Redesigning a minibinder against a DUF3024 protein

The binder covers a mixed surface of helices, strands and loops, where aromatic and aliphatic side chains lie among charged ones. This surface belongs to a DUF3024 domain-containing protein from Paenibacillaceae.

Target sequence: MLDAFTKKRIEKILENYIEKKIPEHLKNEFEIHYKFRGDTVTLSQERPGYMGRRFEYPIAQLRLQESYWKVYWQDSKKKWNFIDDIKPNKDFEKQLIEIDRNDVFWV

Starting binder, 81 residues: SIEFDTPEEARAVKRKLFPIIMKIMEKLKKYKPFPGLDETTAKFLVSSVAQEPELLLERLISILGKEFSEEEIRKAYDEVQ

Computed backbone of the complex, before any changes:
Amino acid sequence: MLDAFTKKRIEKILENYIEKKIPEHLKNEFEIHYKFRGDTVTLSQERPGYMGRRFEYPIAQLRLQESYWKVYWQDSKKKWNFIDDIKPNKDFEKQLIEIDRNDVFWV
Amino acid sequence: SIEFDTPEEARAVKRKLFPIIMKIMEKLKKYKPFPGLDETTAKFLVSSVAQEPELLLERLISILGKEFSEEEIRKAYDEVQ
């Protein structure tokens, strides 16, 4: 289970990542949000979707399991599946880099 | 809309859309330079339309309409089709 100190450090990493992720000319269109639930962090994008209405779209989920961050992708049935081309890693920030590099997640 | 059962399906659609969007953006560069005509913007566009590719023109206008006229965007889009 994430302790409060580690959670605060990860929140800071996420806030910096999000701030740098969206170019200025896209900030009217796109927002990126994160949410913790236990040992799980879910990244989502808020943007226009069906009929121009804004919706929250999942991007990726990171789960801390046995000291390793595992990256998950959501399928059409709303189930989160491990994505096997991103190796589990103790370094949370490295997993964000791997998400950016993987065209499954292109935000 | 298109729903993806596997990462491979999502990759396939995105890999087809990315070069199309890059070509549209190359056409737009002929009207004026704009730093936002870059790979980062293309990736956001791909992500925003991968499940709704029929909405690409609308998203181009929404995202790039402050910098290019709707007519310029439509022409660039039509030239790539």
């Amino acid at each position: 289970m994430l302790d409060a100190f580690t959670k605060k450090r990860i929140e800071k990493i996420l806030e910096n990542y999000i701030e740098k992720k969206i170019p200025e000319h896209l900030k009217n269109e796109f927002e990126i949000h994160y949410k913790f639930r236990g040992d799980t962090v879910t990244l989502s994008q808020e943007r226009p979707g069906y009929m121009g209405r804004r919706f929250e779209y999942p991007i990726a989920q990171l789960r801390l399991q046995e000291s390793y961050w595992k990256v998950y992708w959501q399928d059409s049935k709303k189930k989160w599946n491990f994505i096997d081309d991103i190796k589990p890693n103790k370094d949370f920030e490295k997993q964000l880099i791997e998400i950016d590099r993987n065209d499954v997640f292109w935000v | 809309s298109i729903e993806f059962d596997t990462p491979e399906e999502a990759r396939a659609v995105k890999r087809k859309l990315f070069p199309i969007i890059m070509k549209i953006m190359e056409k737009l560069k002929k009207y004026k330079p704009f730093p936002g005509l870059d790979e980062t913007t293309a990736k956001f566009l791909v992500s925003s339309v991968a499940q709704e590719p029929e909405l690409l023109l609308e998203r181009l206008i929404s995202i790039l309409g402050k910098e290019f006229s709707e007519e310029e965007i439509r022409k660039a889009y039509d030239e790539v089709q």

All structures here, and all verdicts on whether binding rises, falls or holds, are computed rather than measured. Each variant changes the incumbent, meaning the best binder so far, and is compared with it.

Could p.Ser48Gln with p.Lys66Leu cost the binder some of its grip?

Prediction: Yes, the grip loosens greatly. In binder helix 2, Ser48 rests against target Phe30 and Arg47, and its backbone hydrogen-bonds to the arginine. Glutamine keeps only the packing against Arg47, and binder Ile63 also leaves Phe30, suggesting that a longer side chain fits poorly. In helix 3, position 66 loses a faint contact with target Asn28.

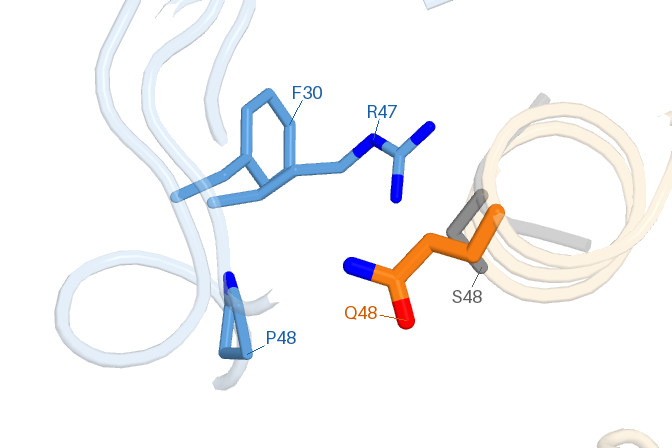
The p.Ser48Gln change, with the old side chain gray, the new one orange, and target Phe30, Arg47 and Pro48 blue. In every panel, a dashed line is a polar contact in that particular model; the text goes by what most predictions agree on, which may be fewer bonds.

If I introduce p.Asp5Asn and p.Ser48Ala, does binding go down?

Prediction: No, it goes up, and both changes are carried forward. Binder Ala48 still lies against target Phe30 and Arg47, without the backbone hydrogen bond. Loop residue 5 gives up its bond to target Ser76, while binder Phe4 and Gln51 gain bonds there. A small methyl group may suit the aromatic neighbour, but either change could be responsible.

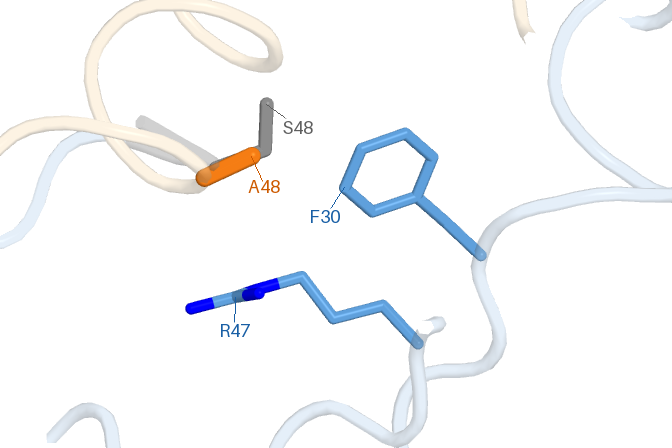
The p.Ser48Ala change beside target Phe30 and Arg47.

What consequence do p.Pro7Met, p.Arg15Tyr and p.Phe44Val have for binding?

Prediction: Binding becomes much weaker, and the binder cannot be placed reliably. In the incumbent, Pro7 touches target Trp73, Ile83 and Val104, Arg15 forms a salt bridge with target Asp103, and Phe44 nestles among target Ile22, Pro23, Leu26, Phe30 and Val107. Valine is probably too small for that hydrophobic patch, though all three sites are altered together.

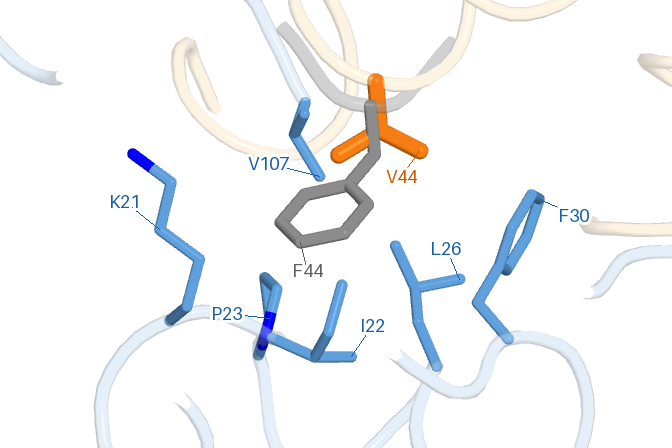
The p.Phe44Val change with target Ile22, Pro23, Leu26, Phe30 and Val107.

Do p.Pro7Ser, p.Lys14Gln and p.Gln51Phe improve binding?

Prediction: No, they make it far worse. The binder shifts: Ser7 meets target Val107 instead of the Trp73 patch, and residue 14 moves its hydrogen bond from the backbone of target Val104 to that of Trp106. Binder Phe51 trades a bond to target Ser76 for contact with Tyr57. Binder Glu3 and Phe4 also let go of Ser76, suggesting a dislodged N-terminal loop.

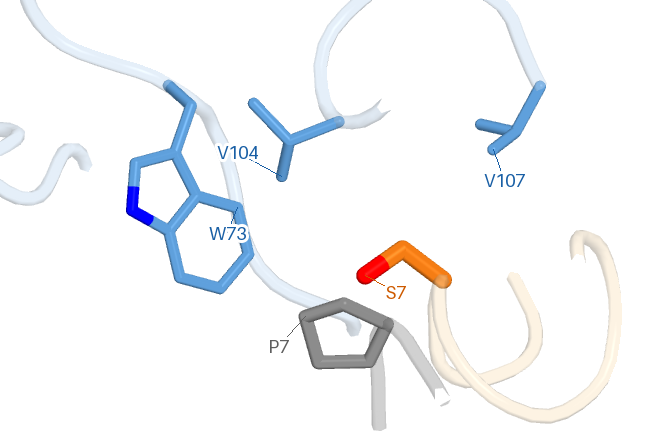
The p.Pro7Ser change with target Trp73, Val104 and Val107, the old binder overlaid on the new pose.

For the variant with p.Pro7Glu and p.Ala48Ser, which way does binding move?

Prediction: Sharply downward. Binder Glu7 keeps target Trp73 and bonds to the Ser76 backbone, but leaves Ile83 and Val104, nonpolar partners that probably suit proline better than a carboxylate. Binder Ser48 touches only target Phe30, and the salt bridge from binder Arg15 to target Asp103 disappears.

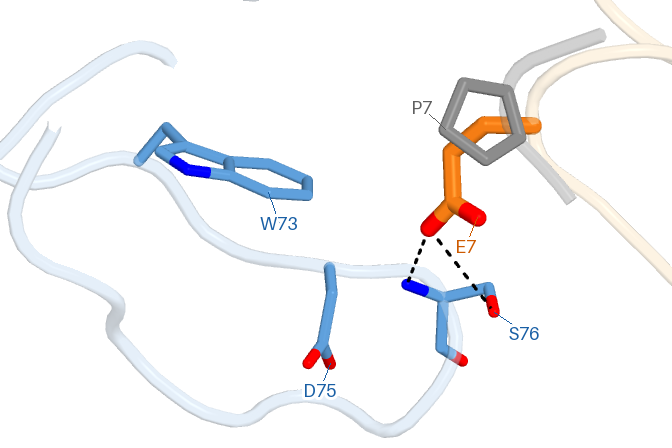
The p.Pro7Glu change with target Trp73, Asp75 and Ser76, the old binder overlaid on the new pose.

Do p.Lys43Gly, p.Phe44Ala and p.Ser47Met undermine what the incumbent does well?

Prediction: Yes, severely, and no dependable bound arrangement emerges. These helix 2 changes remove the lysine lying against target Trp106, the ring in the Leu26 and Phe30 patch, and the serine bonded to target Gln45 and the Trp106 backbone. Lost packing is a plausible cause, and glycine may also destabilize the helix.

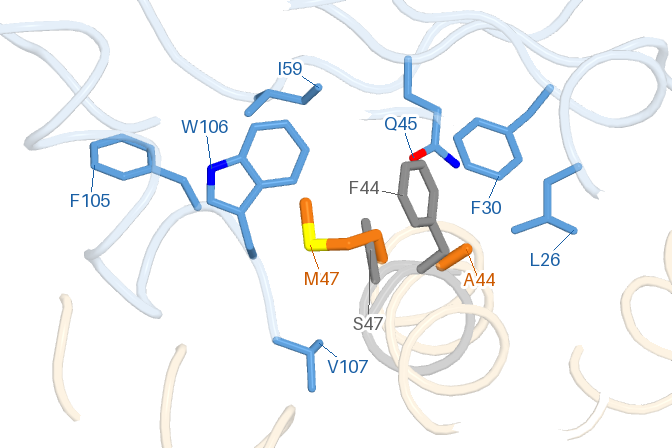
The p.Phe44Ala and p.Ser47Met changes with target Leu26, Phe30, Gln45, Trp106 and Val107.

Could p.Pro7Lys with p.Ala48Asp loosen the binder's hold?

Prediction: Yes, by a wide margin. Binder Asp48 gains a salt bridge with target Arg47 but abandons Phe30. Binder Lys7 keeps target Trp73 and Val104 while losing Ile83, and binder Phe4 comes off Trp73. The new charge pair apparently does not repay the lost nonpolar contacts.

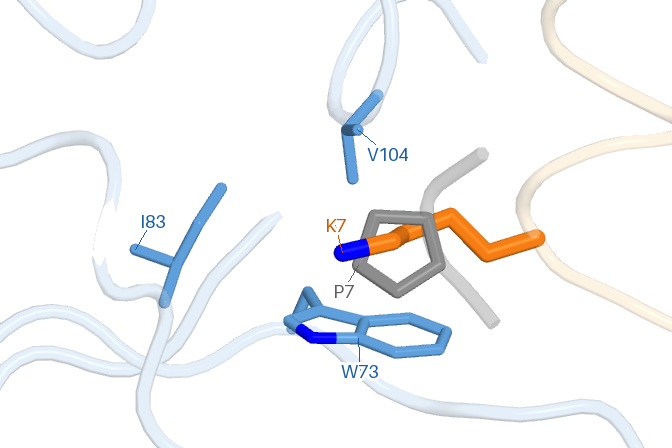
The p.Pro7Lys change with target Trp73, Ile83 and Val104.

If I introduce p.Thr6Ser and p.Ala48Ser, does binding fall?

Prediction: Yes, it drops. Binder loop residue 6 only grazes target Trp73 in either form. Binder Ser48 regains its backbone bond to target Arg47, while binder Gln51 loses its bond to target Ser76. With so little altered at position 6, this hints that alanine is preferable at 48, without proving it.

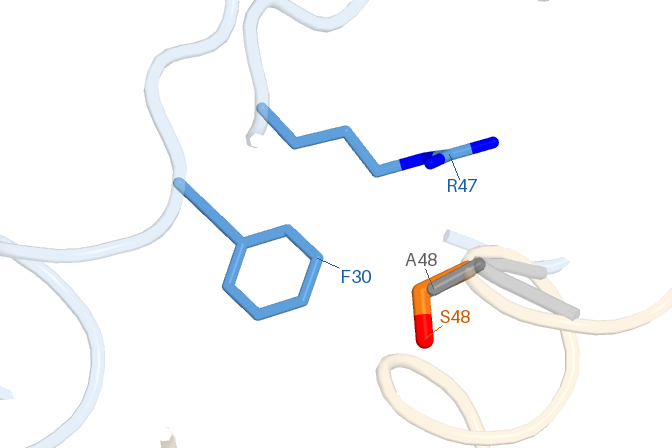
The p.Ala48Ser change beside target Phe30 and Arg47.

What do p.Arg11Phe, p.Lys14Asn and p.Thr41Gln do to binding?

Prediction: It becomes far weaker, with the complex too uncertain to read new contacts. The incumbent's Arg11, in helix 1, pairs with target Asp85 and Asp103, salt bridges that phenylalanine cannot make. Hydrogen bonds from binder Lys14 to the target Val104 backbone and from binder Thr41 to target His25 may also suffer when side-chain length changes.

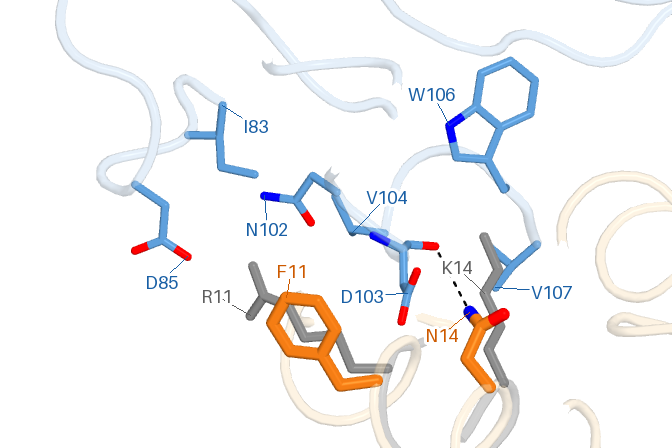
The p.Arg11Phe and p.Lys14Asn changes with target Asp85, Asp103, Val104 and Trp106.

Does p.Phe4Lys with p.Arg15His improve binding?

Prediction: No, it makes binding worse. Binder Lys4 keeps one hydrogen bond to target Ser76 but loses the backbone-to-backbone bond and the contact with Trp73. Binder His15, shorter than arginine and mostly uncharged, merely brushes target Asp103 where there was a salt bridge. Either loss could matter.

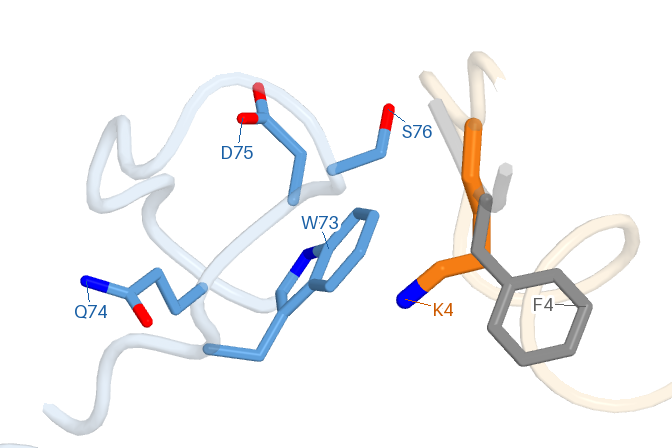
The p.Phe4Lys change with target Trp73, Gln74, Asp75 and Ser76.

In which direction does binding move with p.Phe4Asn and p.Gln51Asn?

Prediction: Downward. Binder Asn4 preserves the backbone bonds to target Ser76 but no longer covers Trp73, and the shorter Asn51 loses its own bond to Ser76. Both replacements of Phe4 thus forfeit the tryptophan contact, suggesting that the ring adds something backbone bonding cannot supply.

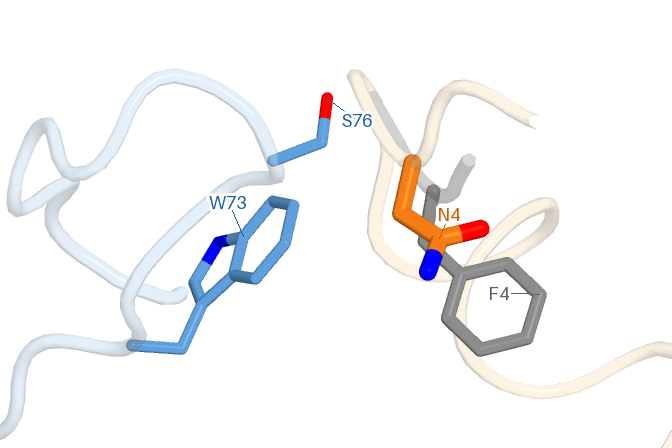
The p.Phe4Asn change with target Trp73 and Ser76.

Do p.Asn5Met, p.Arg15Ala and p.Val46Lys undermine the incumbent's strengths?

Prediction: Yes, badly. None of the new residues keeps a lasting contact with the target. The salt bridge to target Asp103 goes, as do light contacts from position 5 near target Trp73 and from position 46 to target Trp106. The binder shifts, and its Phe4 detaches from target Trp73 and Ser76.

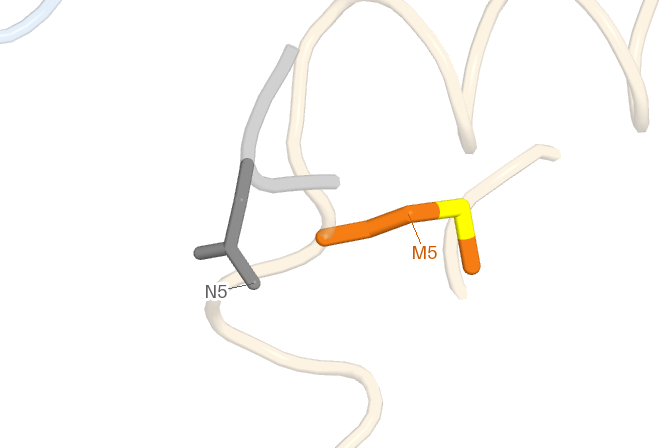
The p.Asn5Met change, the old binder overlaid on the new pose, with no target residue near enough to draw.

Could p.Ser1His, p.Lys14Tyr and p.Gln51Arg cost the binder some grip?

Prediction: No, the grip tightens, and all three join the incumbent. Binder Tyr14 replaces a bond to the target Val104 backbone with packing against Asp103, Trp106 and Val107, a surface that plausibly suits a broad ring. Binder Arg51 leaves target Ser76 for Tyr57, despite the like charge of target Arg47 nearby. Position 1 stays out of the interface. Binder Asn5 gains a bond to target Ser76 and binder Phe4 reaches target Val107, though binder Arg11 loses Asp103. No single change can take the credit.

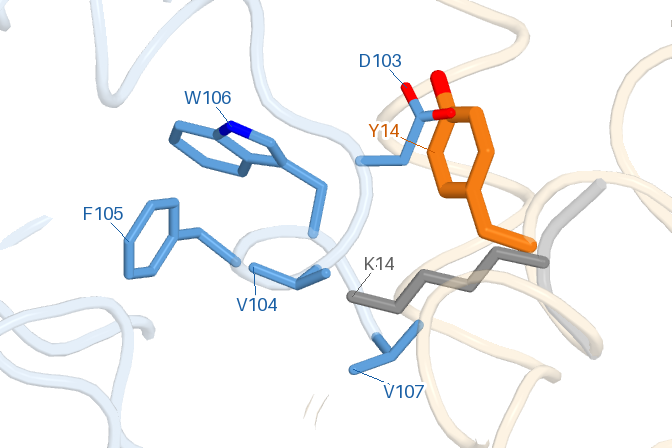
The p.Lys14Tyr change with target Asp103, Val104, Trp106 and Val107.

If I introduce p.Arg15Ala, p.Ala50Ile and p.Arg51Tyr, does binding go down?

Prediction: Yes, it drops steeply. In the binder loop, Ile50 keeps alanine's contact with target Val107, and Tyr51 touches both Tyr57 and Val107. However, binder Ala15 cannot pair with target Asp103, and binder Tyr14 loses Val107. The missing salt bridge may outweigh the added packing, or the bulkier loop may disturb its neighbours.

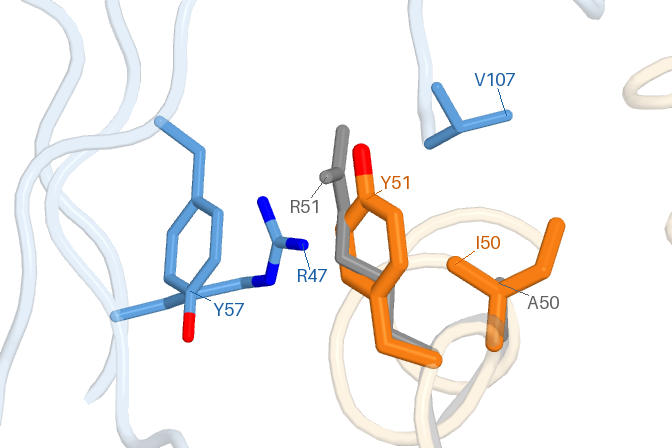
The p.Arg51Tyr and p.Ala50Ile changes with target Arg47, Tyr57 and Val107.

What consequence do p.Ala10Val and p.Arg59Asn have?

Prediction: Binding becomes weaker. Binder Val10 touches target Val104 and Val107 just as alanine does, but its helix 1 neighbours Arg11, Tyr14 and Arg15 lose contacts, perhaps through crowding. In helix 3, Asn59 lacks arginine's bond to the target Gly49 backbone and only skims Pro48.

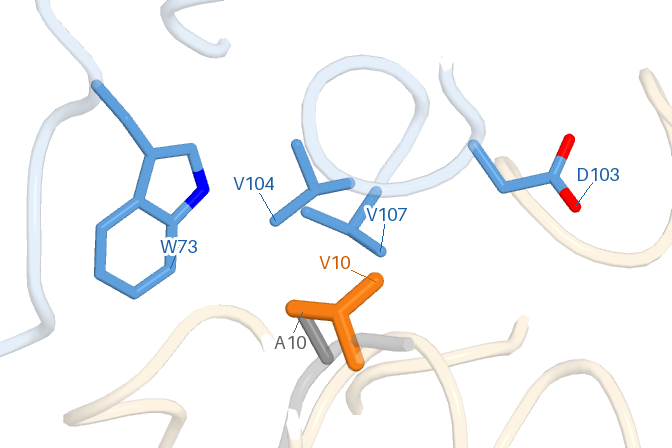
The p.Ala10Val change with target Trp73, Asp103, Val104 and Val107.

Do p.Tyr14Arg, p.Phe34Gln and p.Arg59Leu improve binding?

Prediction: No, they worsen it. Binder Arg14 retains tyrosine's partners, bonds to the target Trp106 backbone and pairs with Asp103, but binder Arg15 loses its own bridge to that aspartate. Binder loop residue 34 releases target His25, and Leu59 touches target Gly49 without a hydrogen bond. The cost may therefore lie away from position 14.

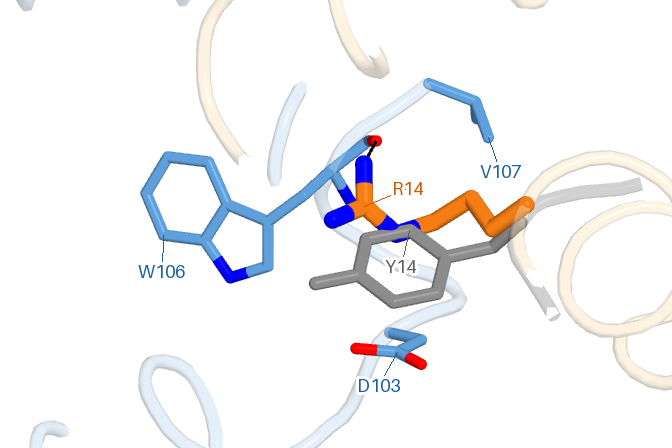
The p.Tyr14Arg change with target Asp103, Trp106 and Val107.

For the variant with p.Asn5Asp and p.Tyr14Lys, which way does binding go?

Prediction: Far downward. Both changes restore starting residues. Binder Asp5 still bonds to target Ser76. Binder Lys14 bonds to the backbone of target Asp103, Val104 and Trp106, but retains packing only with Trp106. This suggests that the ring's coverage is worth more than those bonds, although the added charge at position 5 could contribute.

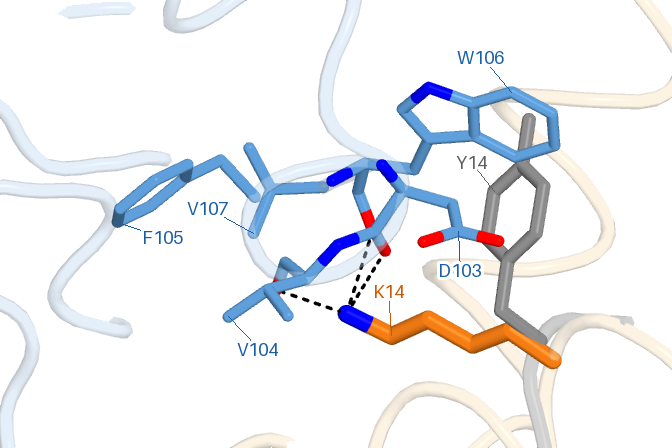
The p.Tyr14Lys change with target Asp103, Val104, Trp106 and Val107.

The best design overall carries p.Ser1His, p.Asp5Asn, p.Lys14Tyr, p.Ser48Ala and p.Gln51Arg. It is predicted to bind far better than the starting binder, with a confidently modelled interface.

Final sequence: HIEFNTPEEARAVYRKLFPIIMKIMEKLKKYKPFPGLDETTAKFLVSAVAREPELLLERLISILGKEFSEEEIRKAYDEVQ

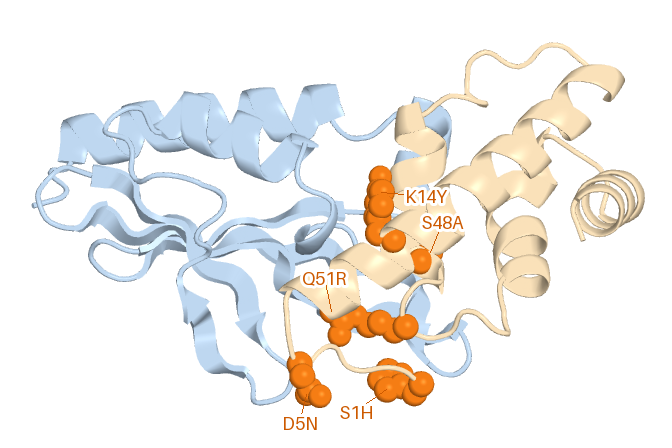
The final complex, with the target pale blue, the binder pale orange, and side chains that differ from the start as orange spheres.

Since no change is tested alone, what this target wants is inferred from combinations. In the binder's first loop and helix, the predictions favor an aromatic ring at 4 and proline at 7 against target Trp73, a neutral amide at 5 beside target Ser76, a small residue at 10, and tyrosine at 14 across target Trp106 and Val107. Arginines at 11 and 15 complement target Asp85 and Asp103.

Further along the binder, they favor a large hydrophobic ring at 44 by target Leu26 and Phe30, small hydrogen-bonding residues at 41 and 47, alanine at 48, and arginines at 51 and 59 that reach target Tyr57 and Gly49. They disfavor polar or charged residues at 7 and 48, shrinking residue 44, removing the charge at 15, and giving up nonpolar packing for an extra hydrogen bond or salt bridge.